# Mutating a nanobody against a DUF4258 protein

The target was a DUF4258 domain-containing protein from Pseudomonadota.

Target sequence: MSERGVSFEDVVFALQSGGLLDDLVHPNKERYPNQRIFVVRIDDYAWLVPYVEDDKAFFLKTIIPSRKATKEYLRG

Starting nanobody, numbered sequentially along the chain: QVQLVESGGGSVQAGGSLRLSCAASGSISSNYVMAWFRQAPGKGREGVAVIGAMTMYQDAVKGRFTISQDNAKNTLYLQMNSLKPEDTAMYYCAARPAGIRGPPKGGIEVYKYWGQGTQVTVSS

Here is the predicted structure of the unmutated complex.
Amino acid sequence: MSERGVSFEDVVFALQSGGLLDDLVHPNKERYPNQRIFVVRIDDYAWLVPYVEDDKAFFLKTIIPSRKATKEYLRG
Amino acid sequence: QVQLVESGGGSVQAGGSLRLSCAASGSISSNYVMAWFRQAPGKGREGVAVIGAMTMYQDAVKGRFTISQDNAKNTLYLQMNSLKPEDTAMYYCAARPAGIRGPPKGGIEVYKYWGQGTQVTVSS
Repeated sequence: MSERGVSFEDVVFALQSGGLLDDLVHPNKERYPNQRIFVVRIDDYAWLVPYVEDDKAFFLKTIIPSRKATKEYLRG
Repeated sequence: QVQLVESGGGSVQAGGSLRLSCAASGSISSNYVMAWFRQAPGKGREGVAVIGAMTMYQDAVKGRFTISQDNAKNTLYLQMNSLKPEDTAMYYCAARPAGIRGPPKGGIEVYKYWGQGTQVTVSS
């Protein structure tokens, strides 16, 4: 893990190696009407990755660590 | 077993376009995930676009860069439009076997084949 956390390439690898925990509609549809969120397991923690899908391409917006998602998806 | 050679870099003014090519030795097939990385001065090497079962981009290049692959020519491309000074970097073509299973964190480290890079410089 880098000093600043998780990178784009870490997320790409996790998505392609069994690390996808969930794929959610963005809760703020007014501000982000076309965004969804990958919930991704990396290094035993859950990360939220807002993204847009367009013509079978995925555009990853940012990578957000989430204590709430870690508790919900990885710890119960 | 895969050798990668980039070309097509150069200097352009902001708003310009460049098309990067990556010639591969041997057959590029569905057995490889291909990607473009870049490294700006003073920064670490970062992934820009990945093509494979899913095509993925950094948000910073959305709408401006397009990754594509021509398997008949064993060539990976990056079409770069509306270039900005912040796109200035050494651009690297990289490949890894598809279907790798491993630790969740291992992004750049799983790319086993790399080109030597091609410089892209965007002036304002």

All structures and binding changes here came from computer prediction, and none was measured in the lab.

1. D59Y, in CDR2, improved predicted binding greatly. The starting nanobody had no reliable placement on the target. In the mutant, Tyr59 lay against the target's Val52 and Lys61 and made a backbone hydrogen bond with its strand residue Leu60. An aromatic ring can cover valine and the hydrocarbon stem of lysine far better than aspartate can, which probably helped anchor the loop. This design became the current lead.

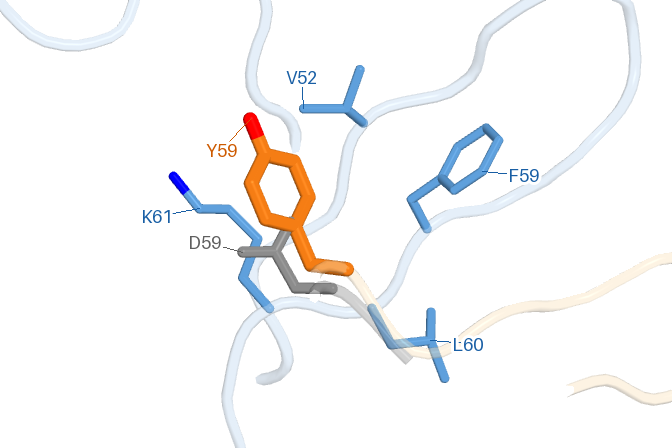
D59Y near the target's Val52, Leu60 and Lys61, with the old side chain in gray, the new one in orange and target residues in blue. Dashes in these pictures mark polar contacts in a single prediction; only those that persist from model to model count as bonds in the text.

2. With M54F, also in CDR2, predicted affinity fell. Both side chains rested on the target's Phe58, so the ring found no new partner. Elsewhere, the binder's Lys105 gained a salt bridge to target Asp43, while its Arg96 left target Phe13. Flexible methionine may fit this spot better than a rigid ring, and it was kept.

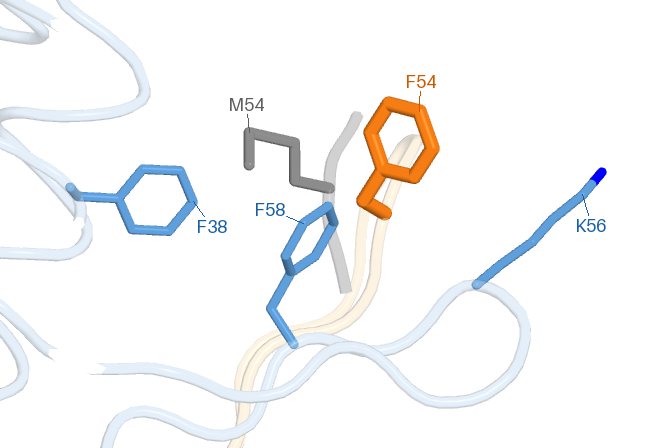
M54F beside the target's Phe38, Lys56 and Phe58.

3. Y59D + P104K was computed to be unfavorable. The restored Asp59 kept the backbone bond to target Leu60 and formed a salt bridge with target Lys61, but no longer covered Val52. In CDR3, Pro104 had pressed on target Phe13, whereas Lys104 only grazed Asp43. The binder's Glu109 also came near the like-charged target Asp10. The new ion pair apparently could not offset these costs, and the lead stood.

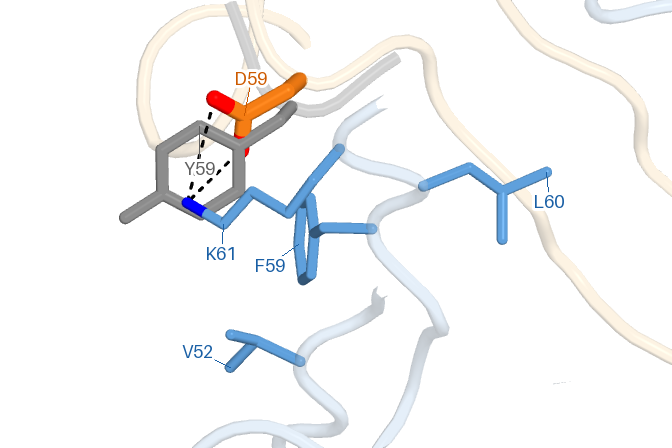
Y59D with the target's Val52, Leu60 and Lys61.

4. Predicted binding was reduced by V50Y + I100Y. The binder's Val50, in CDR2, had sat against Phe8 and Val12 on the target's helix. Tyr50 held on to Val12 but gave up Phe8 and hydrogen bonded to Glu9. In CDR3, Tyr100 touched target Phe13 just as isoleucine had. Trading nonpolar packing for a polar bond may have been a poor exchange, though either tyrosine could have been responsible. Neither was kept.

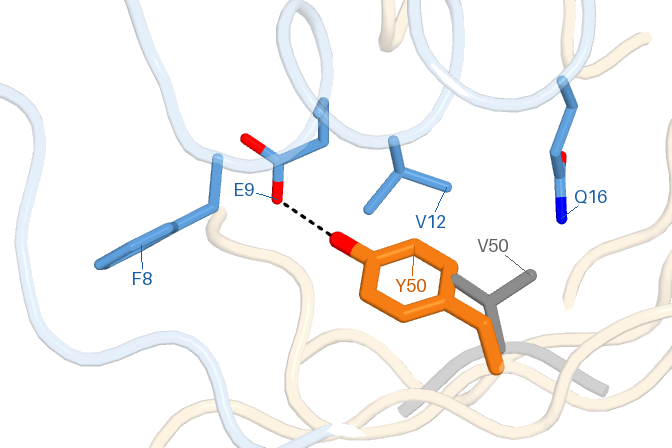
V50Y against the target's Phe8, Glu9, Val12 and Gln16.

5. M54E + T55V + G107L sent predicted affinity sharply down and left no dependable model of the complex. In the lead, the binder's Met54 touched target Phe58, Thr55 bonded to that residue's backbone, and CDR3 Gly107 used its own backbone to bond to target Asp10. A charge beside an aromatic ring or a bulky leucine so near the helix could each have been disruptive. All three mutations were dropped.

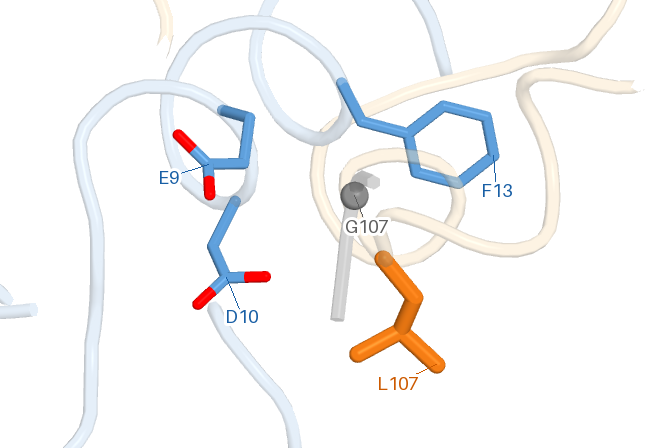
G107L near the target's Glu9, Asp10 and Phe13, with the variant laid onto the earlier design's pose.

6. T55K + Y59D was computed to be strongly unfavorable, and the nanobody's placement became uncertain. Its Thr55 and Tyr59 had sat at either end of a stretch paired with the target's strand, bonding to the backbones of Phe58 and Leu60. Removing the tyrosine ring while putting a long, charged lysine beside target Ala57 plausibly loosened that pairing. The lead stayed as it was.

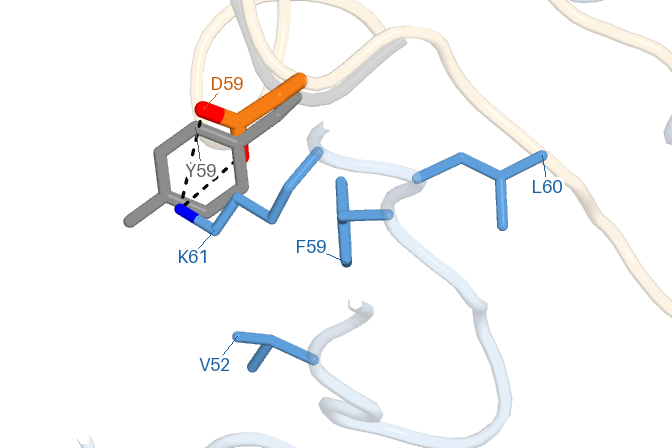
Y59D shown with the target's Val52, Phe59 and Leu60, along with Lys61.

7. For Q58Y + G107R, predicted binding was greatly reduced, with no trustworthy pose. The binder's Gln58 had leaned on target Phe8, and its Gly107 had bonded to target Asp10. Arginine might seem a natural match for that acidic patch, but a position whose backbone lies against the target may have little room for it. The tyrosine's share of the loss was unknown, and both were discarded.

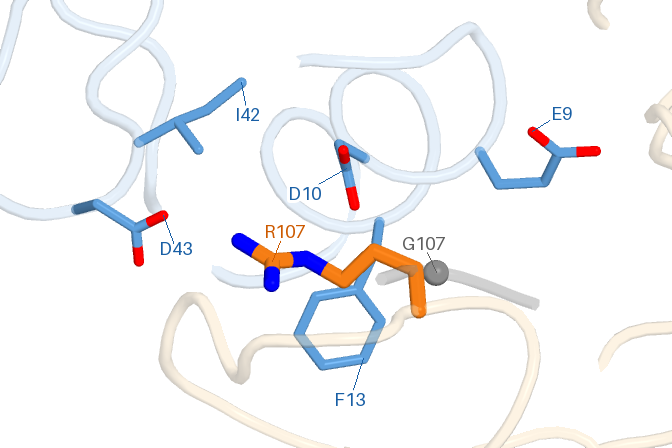
G107R among the target's Glu9, Asp10, Phe13 and Asp43.

8. Predicted affinity fell steeply with Y57N + R101H, and the model could not place the binder with confidence. Its Tyr57 had covered the target's Ala57 and Phe59 while making backbone bonds to Phe58 and Leu60. Its Arg101 had merely skimmed target Ser17 and Gly18. That made the small, polar asparagine in the middle of the strand pairing the likelier cause, though it was not tested alone. Neither mutation went forward.

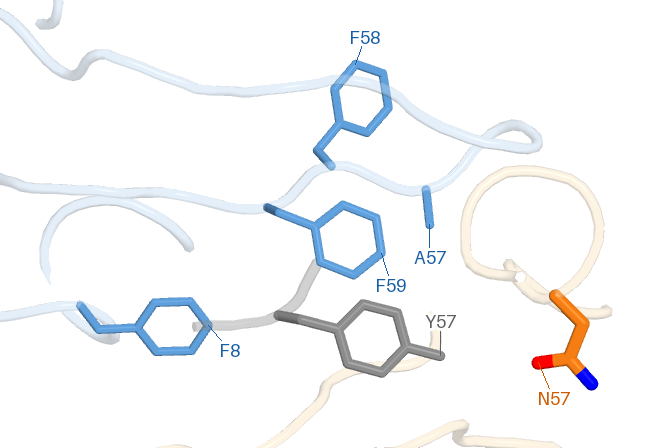
Y57N by the target's Phe8, Ala57, Phe58 and Phe59, with the variant laid onto the earlier design's pose.

9. I100F on its own was computed to be highly unfavorable. The binder's Ile100 had rested on target Phe13, and with phenylalanine there, no convincing complex emerged. Two aromatic rings can stack well, but only with suitable room and geometry, which this part of CDR3 seemed to lack. The lead kept its isoleucine.

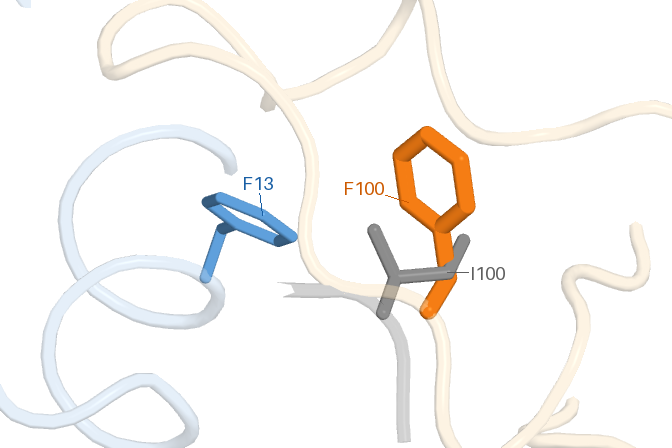
I100F next to the target's Phe13.

10. Y57M + Q58I improved predicted binding. The binder's Met57 preserved the tyrosine's packing on target Ala57 and Phe59, along with the backbone bonds, and Ile58 took over the contact with target Phe8. Isoleucine offers that ring a wholly nonpolar surface and suits an extended backbone, which may have helped. Farther off, the binder's Lys105 picked up target Gly5 and Asp10, while its Lys62 lost a salt bridge to target Asp54. The pair entered the current lead together.

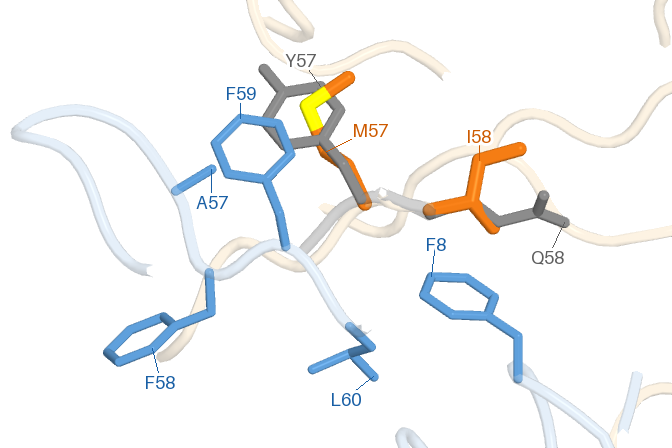
Y57M + Q58I along the target's Phe8 and Ala57 through Leu60.

11. Predicted affinity rose with P97S + I100A, both in CDR3. Neither proline nor serine at 97 made steady contact with the target, and Ala100 only brushed Phe13, where isoleucine had packed. However, the binder's Arg96 now settled on target Phe13 and its Pro104 on target Ile42, although Lys105 stopped packing on Asp10. Less bulk at 100 or a freer backbone at 97 may have let the loop seat better. Both were carried forward.

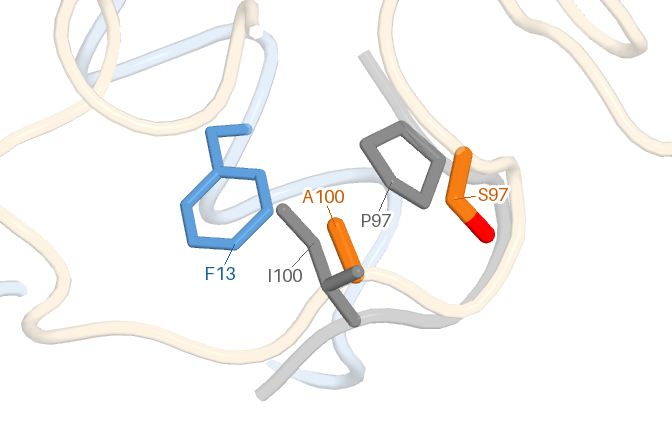
P97S + I100A with the target's Phe13.

12. G102A + G107D reduced predicted binding. The binder's Ala102 and neighboring Pro103 both packed on target Phe13, but Pro104 left target Ile42. Asp107 lost the backbone bond that glycine had made to target Asp10 and scarcely reached that residue. Repulsion from the acidic Glu9 and Asp10 was a plausible reason, and the lead retained both glycines.

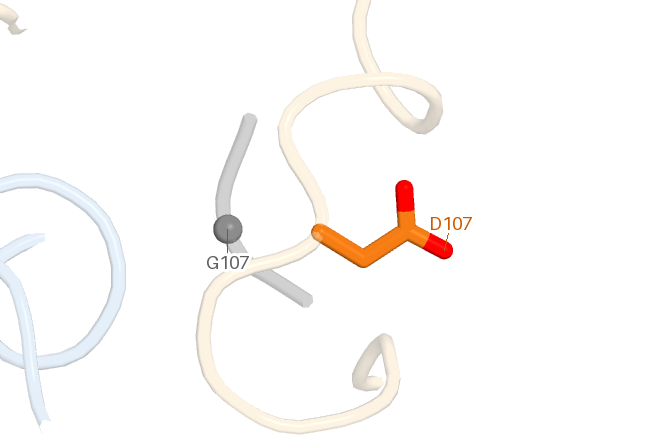
G107D, with the old binder laid onto the new pose and no target residue close enough to be drawn.

13. A large fall in predicted affinity followed Y59G + P104F + I108V. The binder's Gly59 still bonded to the backbone of target Leu60 but had no side chain to cover Val52 and Lys61. Phe104 met the target's charged Asp43 instead of the nonpolar Ile42, and Val108 lost isoleucine's faint contact with Glu9 and Asp10. Given step 1, the missing tyrosine was probably a major cost. The variant was set aside.

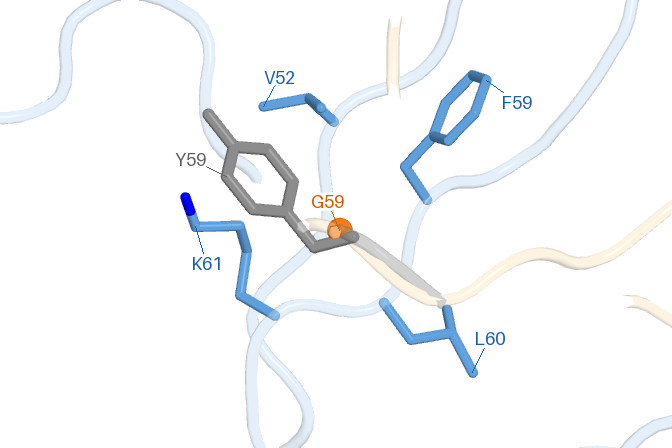
Y59G opposite the target's Val52, Leu60 and Lys61.

14. The single CDR3 mutation G106R was computed to be unfavorable. Glycine had hardly touched target Asp10, whereas arginine formed a salt bridge with it and a hydrogen bond to the backbone of target Gly5. These attractive-looking contacts did not explain the result. The lead remained unchanged.

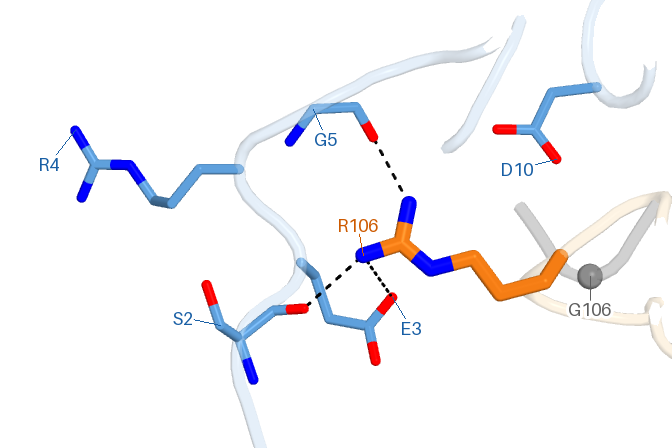
G106R near the target's Ser2, Arg4, Gly5 and Asp10.

15. With P104K + G106R + G107A, predicted binding improved. The binder's Lys104 gave up proline's contact with target Ile42, but Arg106 now lay against target Asp10 and formed salt bridges with both Asp10 and Asp43. Ala107 kept the backbone bond to Asp10 and added packing on the helix at Glu9, Asp10 and Phe13. Since G106R alone had lowered predicted affinity, the gain needed at least one of its companions, perhaps to position the arginine. All three joined the current lead.

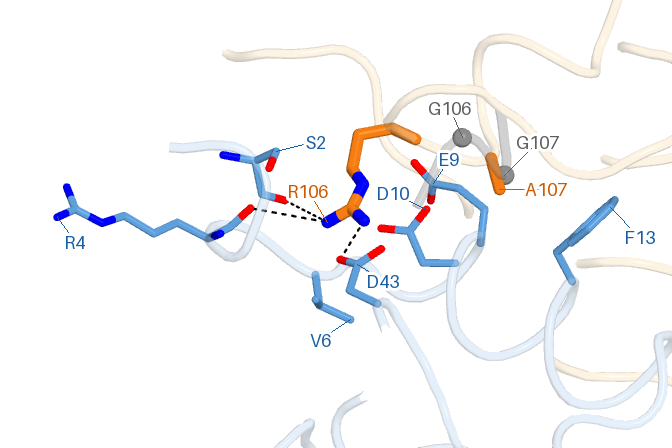
G106R + G107A facing the target's Glu9, Asp10, Phe13 and Asp43.

16. I58W lowered predicted affinity. The binder's tryptophan kept isoleucine's contact with target Phe8 and spread onto Leu60, Lys61 and Ile63. Its neighbors shifted too: Tyr59 gained target Phe59, while Met57 slipped off target Ala57. The large ring may have disturbed the fit along the strand despite touching more of the target, so isoleucine stayed.

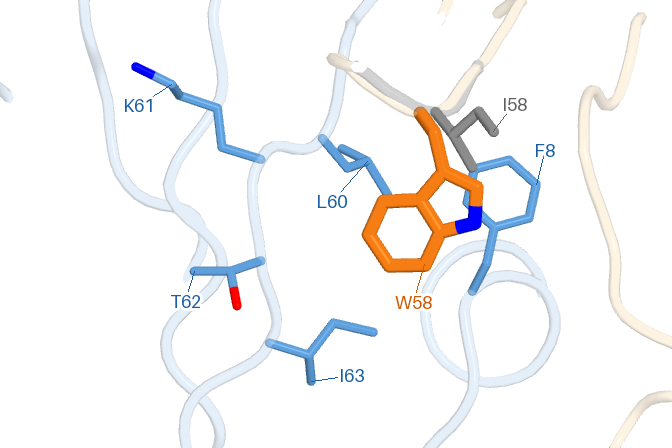
I58W with the target's Phe8, Leu60, Lys61 and Ile63.

17. Predicted binding was much reduced by M57I + I58W + A100F. The binder's Ile57 reproduced methionine's contacts, Trp58 stretched from target Phe8 across Leu60 to Ile63, and Phe100 pressed on target Phe13. Tryptophan at 58 and phenylalanine at 100 had each been computed to be unfavorable alone, so excess bulk was a reasonable explanation. The effect of Ile57 could not be separated, and none was adopted.

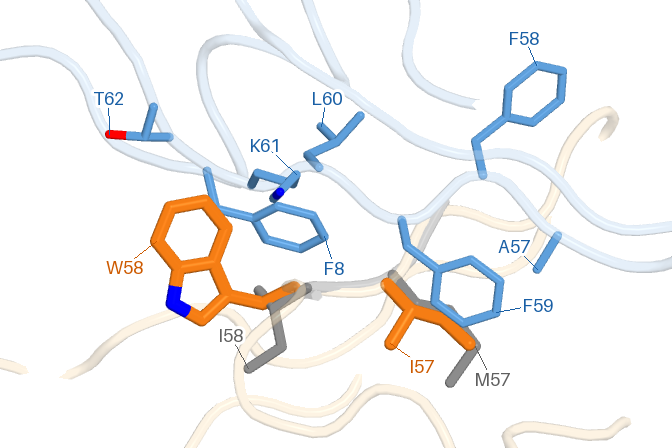
M57I + I58W beside the target's Phe8 and Ala57 through Thr62.

18. A100M + G102S + A107G was computed to be very unfavorable. The binder's Met100 packed on target Phe13, while Ser102 stayed at that ring's fringe, as glycine had. Gly107 held the backbone bond to target Asp10 but lost alanine's packing on the helix, and the binder's Met56 came off target Phe58. Renewed bulk at 100 and the missing methyl group at 107 could both have contributed. The lead was retained.

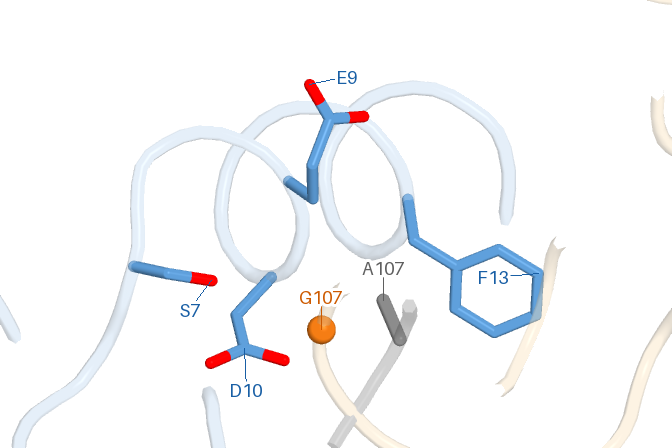
A107G by the target's Ser7, Glu9, Asp10 and Phe13.

19. With Y59F + P103Y, predicted affinity fell heavily. The binder's Phe59 touched the target's Phe59 but lost tyrosine's packing on Val52 and Lys61 and its backbone bond to Leu60. Pro103 had rested on target Phe13, whereas Tyr103 only glanced off Arg41. Both loops thus lost contacts, so the drop could not be pinned on the missing hydroxyl at 59. Neither mutation was kept.

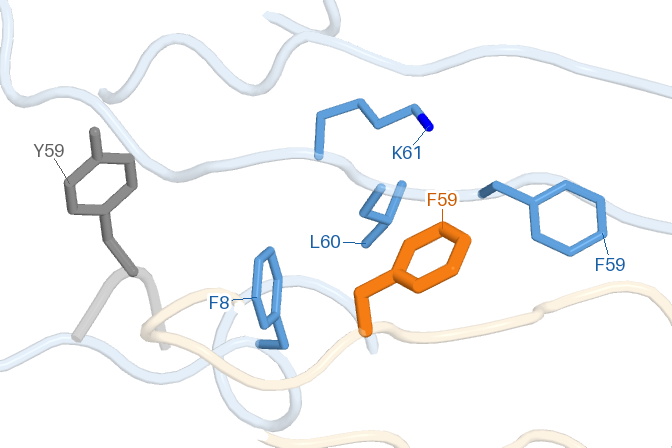
Y59F near the target's Phe8, Phe59, Leu60 and Lys61, with the old binder laid onto the new pose.

The best design overall came from step 15 and carried Y57M + Q58I + D59Y + P97S + I100A + P104K + G106R + G107A. Its interface was modelled with confidence, and its predicted binding was greatly improved over the start.

Final nanobody: QVQLVESGGGSVQAGGSLRLSCAASGSISSNYVMAWFRQAPGKGREGVAVIGAMTMMIYAVKGRFTISQDNAKNTLYLQMNSLKPEDTAMYYCAARSAGARGPKKRAIEVYKYWGQGTQVTVSS

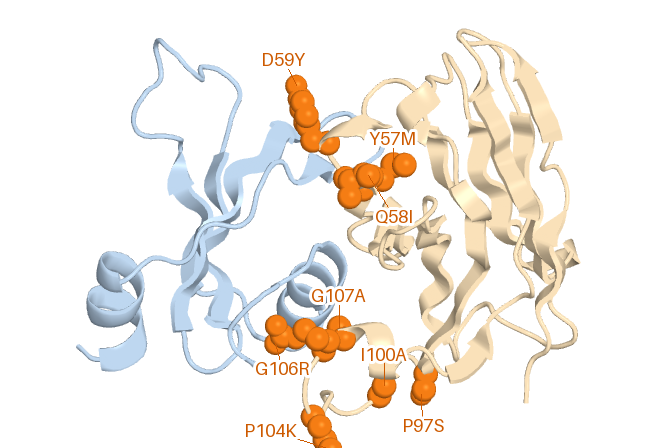
The whole final complex, with the target in pale blue, the binder in pale orange and side chains that differ from the start as orange spheres.

Against this target, the predictions favored a CDR2 that paired backbone to backbone with the target's Phe58 and Leu60, through binder positions 55, 57 and 59. Tyr59, covering target Val52 and Lys61, gave the clearest single gain. Around it they favored medium-sized nonpolar side chains: Met54 on target Phe58, Met57 on Ala57 and Phe59, and Val50 and Ile58 on Phe8. The binder's Met56, never mutated, lay among target Phe8, Val12, Leu15, Phe38 and Phe58.

On the target's helix, the predictions favored a compact CDR3, with alanine at 100 and 107 and with Arg96, Pro103 and Val110 around target Phe13. The binder's Arg106 suited target Asp10 and Asp43, but only in the design that also had Lys104 and Ala107.

The predictions argued against replacing the binder's Tyr59, placing aromatic rings at 54, 58 or 100, or putting a large or charged residue at 107, although several of these were seen only in combination. Extra contacts, even salt bridges, did not by themselves raise predicted affinity.